Design review of a nanobody against a SnoaL-like protein

The target was a SnoaL-like domain-containing protein from Pseudomonadota, with this sequence: MTASFDLIQRQLDAYNAQDINAFLACYADDAELATLNGGVNQKGLDAIRKRHEDLFAQFPQNRAKLVNRIDLGTTVIDHEAVERSPGGETFDVAAVYTLRDGKIARVDFARAGAV

The site lay across several of its strands and the adjoining loops. The starting binder was a 126-residue nanobody, numbered here sequentially and not by an antibody scheme: QVQLVESGGGLVQPGGSLRLSCAASGFTISSDDVILLGWFRQAPGQGLEAVAAIIVASDRAYYADSVKGRFTISRDNSKNTLYLQMNSLRAEDTAVYYCAALLRDPDDPTKLKFYWGQGTLVTVSS

Predicted starting complex, target first:
Amino acid sequence: MTASFDLIQRQLDAYNAQDINAFLACYADDAELATLNGGVNQKGLDAIRKRHEDLFAQFPQNRAKLVNRIDLGTTVIDHEAVERSPGGETFDVAAVYTLRDGKIARVDFARAGAV
Amino acid sequence: QVQLVESGGGLVQPGGSLRLSCAASGFTISSDDVILLGWFRQAPGQGLEAVAAIIVASDRAYYADSVKGRFTISRDNSKNTLYLQMNSLRAEDTAVYYCAALLRDPDDPTKLKFYWGQGTLVTVSS
């Protein structure tokens, strides 16, 4: 397993376990979450924590299933199928991870429409 | 029907160059529905390896470390075609090269779908 594969898999597993501390440990202190070709939505660990605490409180059964991973080393691109709750909102996401110094420095999301 | 057809593979000596083409049909490669266009390869007895990708919305290119500085991904939207320029080829670049696209599923707007070409063989040998 490459270091990039292990890192992105670890953050996805933490996300699905809703283990906020394990999730944030995968991120650089100055990491950004953004809409692909749009604005930065969260910058820094405090903003990323708040976003995910709110998400997990609203959707305690939220899950992202990995459909395919494109591992280019310092860039990893995941195709994920997201289900917010059983029988609830579902949609696919492409997540473009930019890595720096063994941490996630930036994620750019492109989301398909929700049901 | 979405299709991707690769061409331009062949036999080349170490240090040589090849340009692969991937003709797309059934969708427009510049469409807002397309997330990613990419090249993958599979060497004999090995797993599939990502080589290069363009994120269509940003037009940014990304490369595997093993090919950075030697390979260039590009596209010509007027020809609906993706390219991989491969320079300074090495024996370890020998593989079947696949073109791929990730786009919004025409049958389900909440889904994305990968489409794959059938591959073109590149052999780098003295």

The target offered hydrophobic side chains at Ile70, Leu72, Ile77 and Val96, and polar ones at Asn37, Thr75, His79 and Asp92. All three of the binder's CDR loops and part of its framework met this surface. Every structure and binding effect described here, however plausible, was computed rather than measured.

The first variant put threonine in place of Ser58 in CDR2 and arginine in place of Lys111 in CDR3. Following these substitutions, the binder was predicted to bind much more tightly. Thr58 packed against target Asn37, which serine had only grazed, while the arginine kept lysine's packing against target Asp92 and added a salt bridge to it. Either threonine's extra methyl group or the charge pairing could have helped. Both were carried forward in what became the working design.

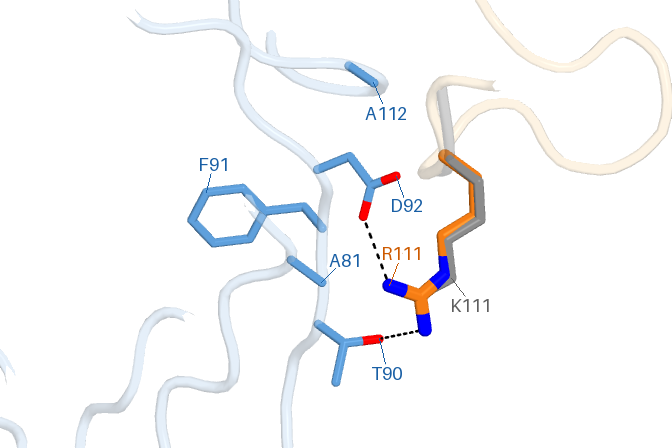
Arginine (orange) in place of binder Lys111 (gray), with target residues including Thr90 and Asp92 in blue. Only one of the repeated predictions is pictured each time, with dashes for its possible hydrogen bonds; the text counts only contacts that most of the models share.

With leucine in place of Ala57 and isoleucine in place of Arg104, the modeled complex was about as tight as the working design's. Ala57 had rested against target Leu36 and Asn37, with a backbone hydrogen bond to the latter, whereas leucine only brushed them. Isoleucine lost Arg104's faint contact with target residues 111 to 113. These losses apparently cost little, but neither substitution was kept.

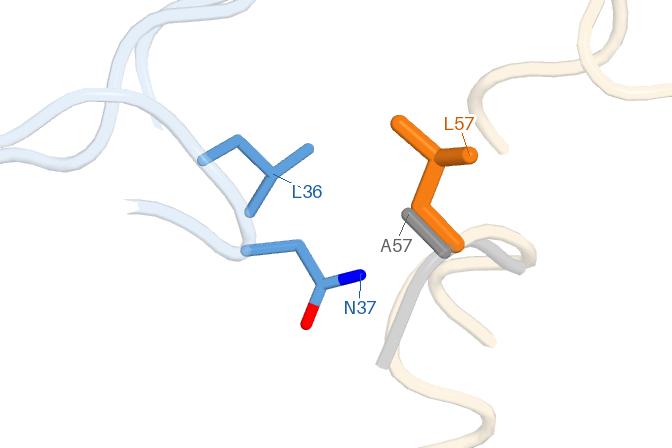
Leucine in place of binder Ala57, with target Leu36 and Asn37.

Given tyrosine in place of Ile55 and valine in place of Leu102, the binder was expected to bind far worse. Ile55 in CDR2 had packed against target Leu36 and Ile77, and Leu102 in CDR3 against target His79. The variant could not be placed reliably on the target, so crowding by the ring and lost reach from the shorter valine were only possible explanations.

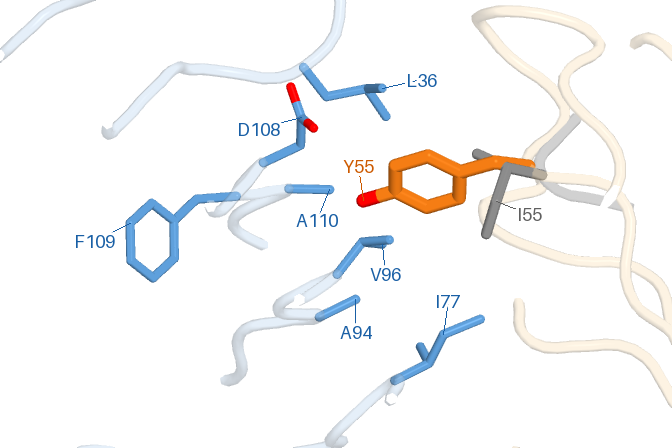
Tyrosine in place of binder Ile55, with target residues including Leu36, Ile77 and Val96.

With leucine in place of Ile35, aspartate in place of Tyr62 and glycine in place of Pro109, predicted binding fell sharply. The contacts did not explain this. Leu35 packed more closely against target Ala110, Asp62 added a hydrogen bond to target Thr75, and Gly109 kept the backbone bond to target Gly113. Binder Arg60 even gained hydrogen bonds to target Thr75 and Thr98. Glycine may have loosened CDR3, or the aspartate may have been costly to bury.

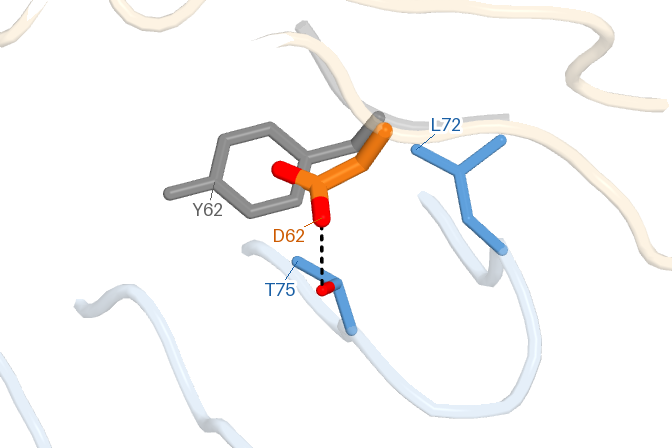
Aspartate in place of binder Tyr62, with target Leu72 and Thr75.

A variant with proline in place of Arg104, lysine in place of binder Arg111 and serine in place of Phe114 performed on par with the working design in the predictions. Lysine still lay against target Asp92 but exchanged the salt bridge for a hydrogen bond to target Thr90. Serine gave up Phe114's packing against target Asn68 and Ile70, and proline made no lasting contact. Neither the salt bridge nor the aromatic ring seemed essential. The working design was unchanged.

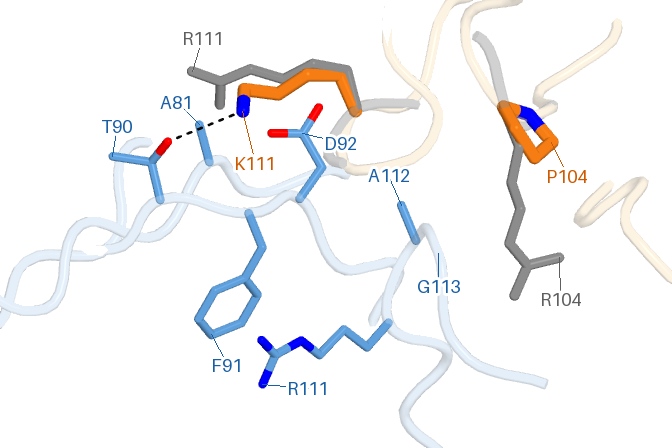
Lysine in place of binder Arg111 and proline in place of Arg104, with target residues including Thr90, Asp92 and Gly113.

Glutamine in place of binder Leu36, histidine in place of Arg104 and valine in place of Leu112 were modeled together and appeared to impair binding severely. No dependable bound arrangement emerged. In the working design, Leu36 of CDR1 covered target Ile70 and Ile77. Leu112 sat among target His79, Asp92, Val93, Ala94 and Ala112, with backbone hydrogen bonds to the first two. A polar amide at the first site or a shorter side chain at the second could have spoiled the fit.

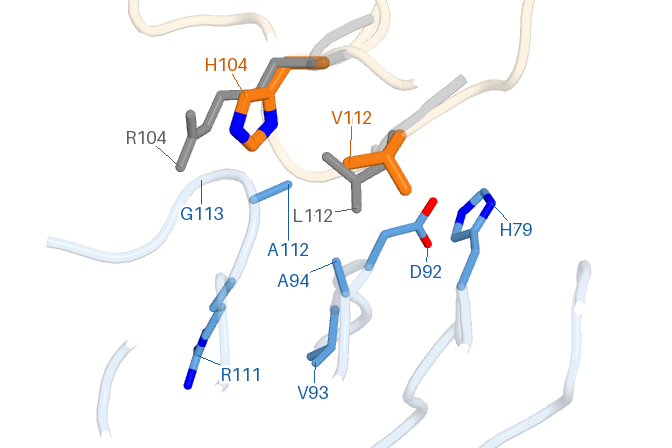
Valine in place of binder Leu112 and histidine in place of Arg104, laid onto the earlier design's pose, with target residues including His79, Asp92 and Ala112.

Following substitution of leucine for Ile55 and tyrosine for Thr110, the binder was predicted to hold about as tightly as before. Leu55 packed against target Val96 instead of Leu36 and Ile77, suggesting that a similar aliphatic side chain could find alternative support. Tyr110 kept the backbone bond to target Asp92 and added packing against target Phe91, Gly113 and Ala114. The extra contact brought no evident gain, and the variant was set aside.

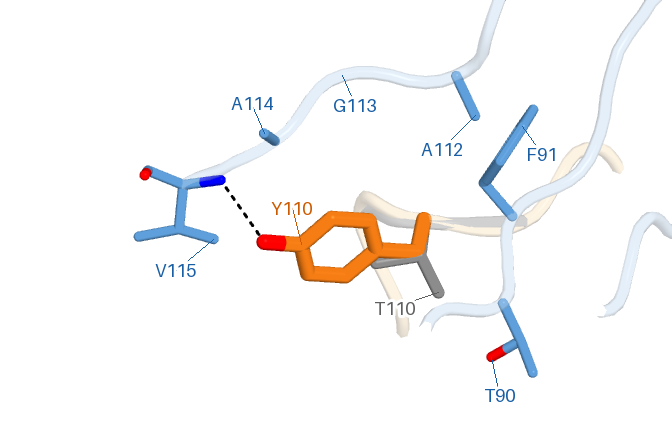
Tyrosine in place of binder Thr110, with target residues including Phe91, Gly113 and Ala114.

The complex with serine in place of binder Arg111 and threonine in place of Leu112 was computed to be far weaker than the working design's. Its geometry was uncertain. Both original residues had engaged target Asp92, and small polar replacements would be expected to supply neither the charge pairing nor leucine's broad hydrophobic contact.

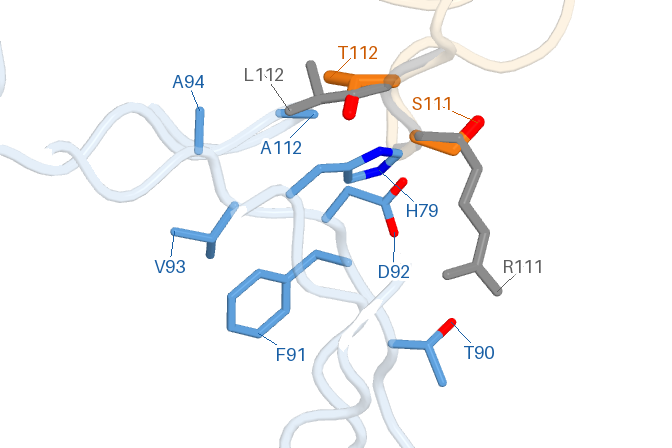
Threonine in place of binder Leu112 and serine in place of binder Arg111, laid onto the earlier design's pose, with target residues including His79 and Asp92.

With methionine in place of Thr58 and proline in place of Thr110, the binder was expected to bind much worse. Methionine lay against target Leu36, where threonine had met target Asn37. Proline touched target Phe91 and retained the backbone bond to target Asp92, presumably through its carbonyl. The changed CDR2 contact or proline's constraint on CDR3 could have been responsible.

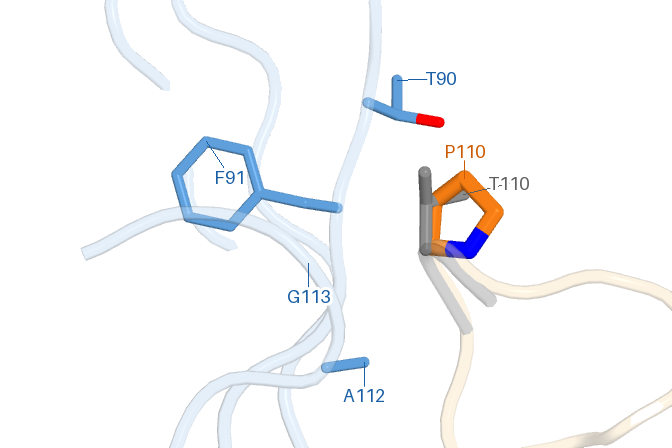
Proline in place of binder Thr110, with target Thr90, Phe91, Ala112 and Gly113.

With alanine in place of binder Leu36 and asparagine in place of Thr110, predicted binding stayed level. Alanine no longer reached target Ile70 and Ile77, so that hydrophobic contact looked dispensable. Asparagine preserved the bond to target Asp92, as suited an interaction between main chains. Neither substitution was adopted.

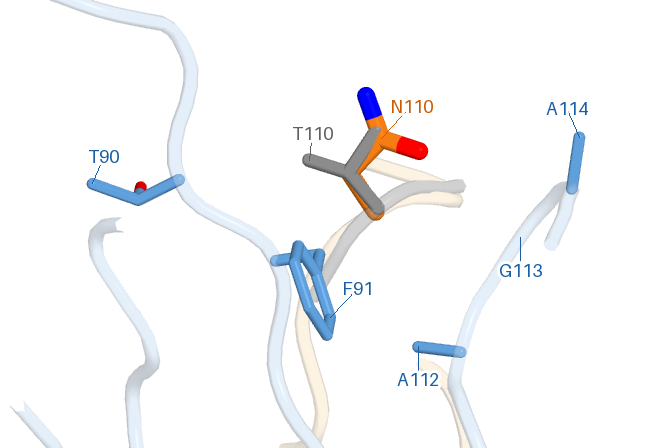
Asparagine in place of binder Thr110, with target residues including Thr90, Phe91 and Gly113.

The variant with methionine in place of Leu103 and isoleucine in place of Arg104 was predicted to perform much like the working design. Neither side chain at binder position 103 touched the target steadily, and isoleucine again removed only a glancing contact. Both positions seemed peripheral, and the working design stood.

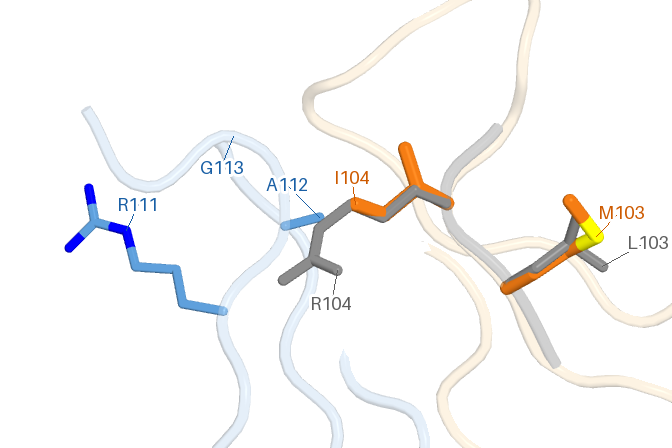
Isoleucine in place of binder Arg104 and methionine in place of Leu103, with target Arg111, Ala112 and Gly113.

The next model had leucine in place of Arg104, phenylalanine in place of binder Arg111 and proline in place of Leu112, and binding appeared greatly impaired. It gave no trustworthy placement. Phenylalanine could not pair with the charge of target Asp92, and proline, lacking an amide hydrogen, may have disrupted the backbone bonding to target His79 and Asp92 as well as the packing.

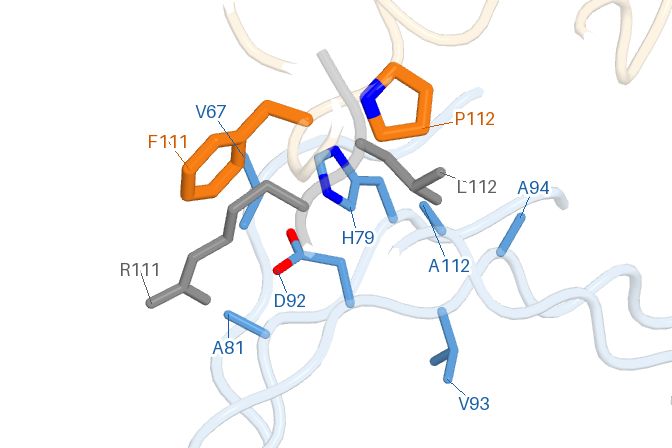
Proline in place of binder Leu112 and phenylalanine in place of binder Arg111, with target residues including His79, Asp92 and Val93.

Following the introduction of tryptophan in place of binder Leu36 and methionine in place of Pro109, the binder was predicted to bind far less tightly. Tryptophan kept contact with target Ile70 but not Ile77, and binder Phe114 lost its own contact with Ile70. Met109 kept the backbone bond to target Gly113. Since similar packing losses had been tolerated earlier, crowding by tryptophan or the loss of proline's rigidity seemed the likelier cause.

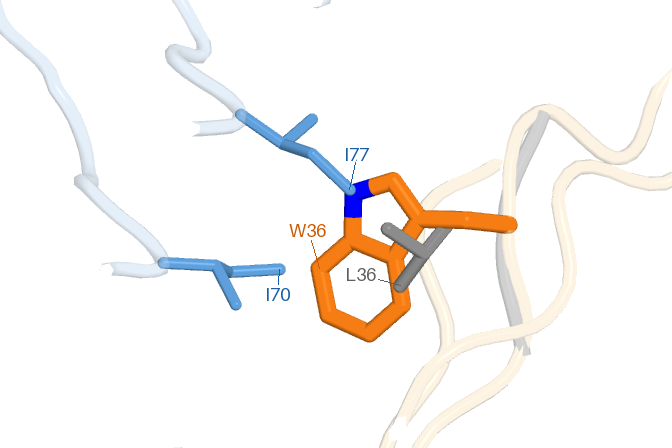
Tryptophan in place of binder Leu36, with target Ile70 and Ile77.

With tyrosine in place of Ile55 and isoleucine in place of Leu112, the modeled complex was much weaker than the working design's. The binder's position could not be established. Isoleucine branches closer to the backbone than leucine and may have fitted poorly beside target His79 and Ala94, but Tyr55 had already appeared in a weak variant and could have accounted for the loss.

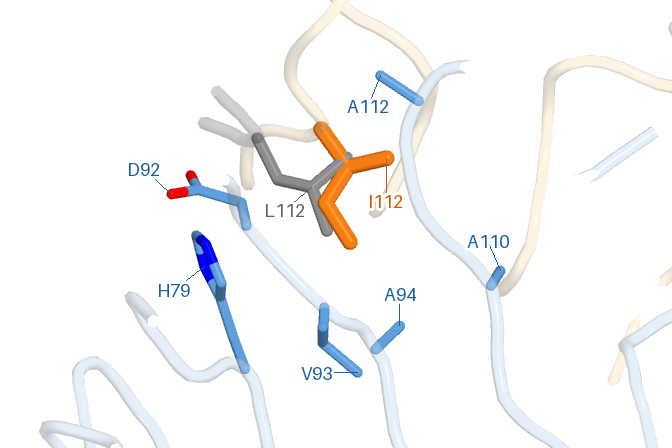
Isoleucine in place of binder Leu112, with target residues including His79, Val93 and Ala94.

Given serine in place of Asp32 and lysine in place of binder Arg111, the binder was expected to bind about equally well. Position 32 in CDR1 made no steady contact in either form. Lysine again hydrogen-bonded to target Thr90 instead of forming the salt bridge to target Asp92. This pointed toward Thr58 as the source of the first variant's gain, although it was never tested alone. The working design kept its aspartate and arginine.

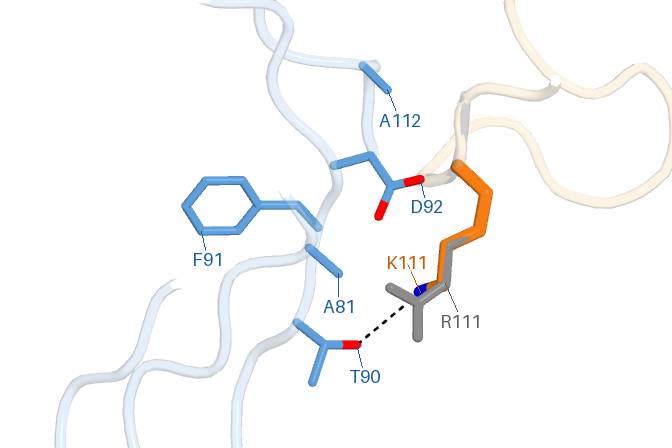
Lysine in place of binder Arg111, with target residues including Thr90, Phe91 and Asp92.

With valine in place of Ile55, tyrosine in place of Arg104 and glutamate in place of Leu112, computed binding fell steeply. No reliable complex was obtained. Glutamate would have brought a negative charge into leucine's largely nonpolar seat beside target Asp92, a plausible penalty, though the smaller Val55 may also have contributed.

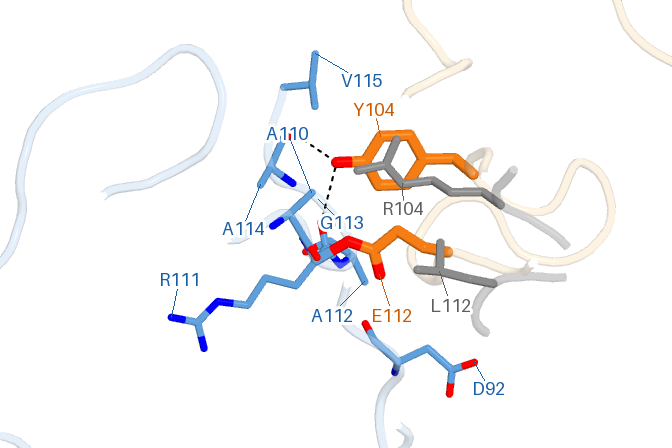
Glutamate in place of binder Leu112 and tyrosine in place of Arg104, with target residues including Asp92, Arg111 and Ala112.

A variant with serine in place of Tyr62, aspartate in place of binder Arg111 and tryptophan in place of Leu112 performed far worse than the working design in the predictions. Its contacts were too uncertain to read. Aspartate may have repelled target Asp92, tryptophan may have overfilled leucine's space, and serine offered less surface to target Thr75.

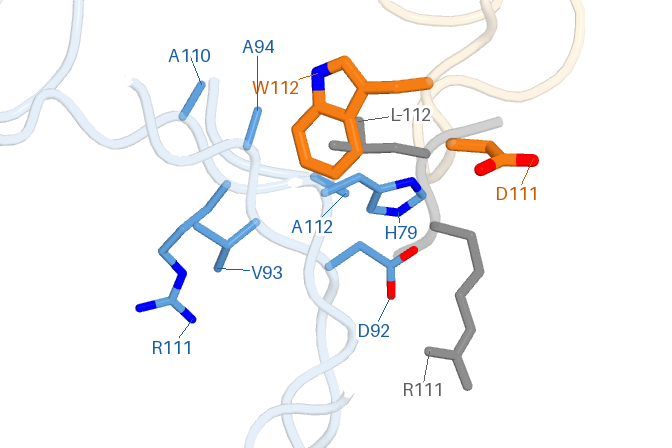
Tryptophan in place of binder Leu112 and aspartate in place of binder Arg111, with target residues including His79, Asp92 and Ala94.

Lysine in place of Tyr62 and serines in place of Thr110 and Phe114 were modeled together and appeared to enhance binding. Lys62 packed against target Thr75 as tyrosine had, Ser110 kept the backbone bond to target Asp92, and Ser114 gave up contact with target Asn68 and Ile70. These contacts did not account for the gain. Lysine's charge might have suited a target with an excess of acidic residues, but no substitution was isolated. All three entered the working design.

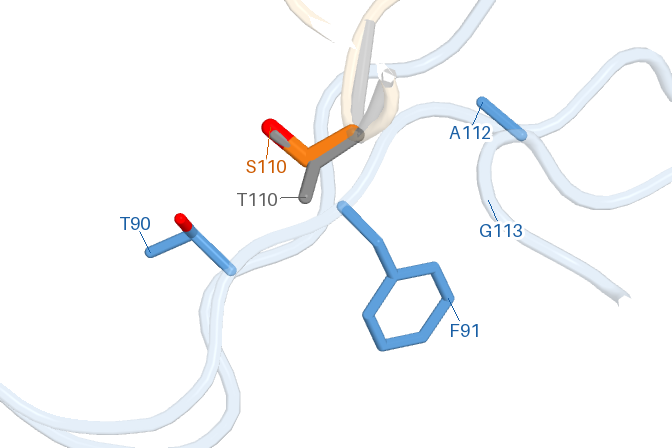
Serine in place of binder Thr110, with target Thr90, Phe91, Ala112 and Gly113.

That design was the best overall, with a confidently modeled interface and predicted binding far better than at the start. It carried Thr58, Lys62, Ser110, Arg111 and Ser114 as its changes: QVQLVESGGGLVQPGGSLRLSCAASGFTISSDDVILLGWFRQAPGQGLEAVAAIIVATDRAKYADSVKGRFTISRDNSKNTLYLQMNSLRAEDTAVYYCAALLRDPDDPSRLKSYWGQGTLVTVSS

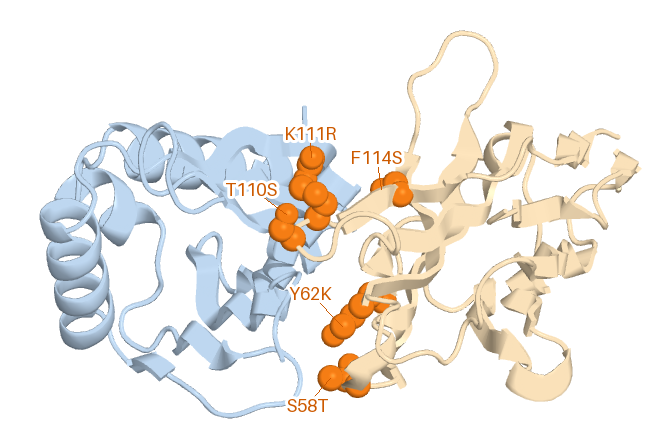
The final complex, with the target in pale blue, the binder in pale orange and the side chains that differ from the start as orange spheres.

Taken together, the predictions favored a CDR3 held to target Asp92 and Gly113 by backbone hydrogen bonds, with Leu112 seated among target His79, Val93, Ala94 and Ala112. Every variant that replaced binder Leu112 or Pro109 fared much worse, although each carried other substitutions. The better designs had arginine or lysine at binder position 111 beside target Asp92, and leucine at 102 against target His79. In CDR2 they had isoleucine or leucine at 55 on the hydrophobic surface, threonine at 58 against target Asn37, and lysine or tyrosine at 62 against target Thr75. Framework Phe40 and Ala50 covered target Ile70 and Leu72 and were never varied.

The predictions left room for change at binder positions 32, 57, 103, 104 and 114, for alanine at 36, and for serine, asparagine or tyrosine at 110. On the evidence of combined substitutions, they favored avoiding tyrosine at 55, tryptophan at 36, methionine at 58, aspartate at 62, proline at 110, loss of the positive charge at 111 and, most consistently, replacement of Leu112.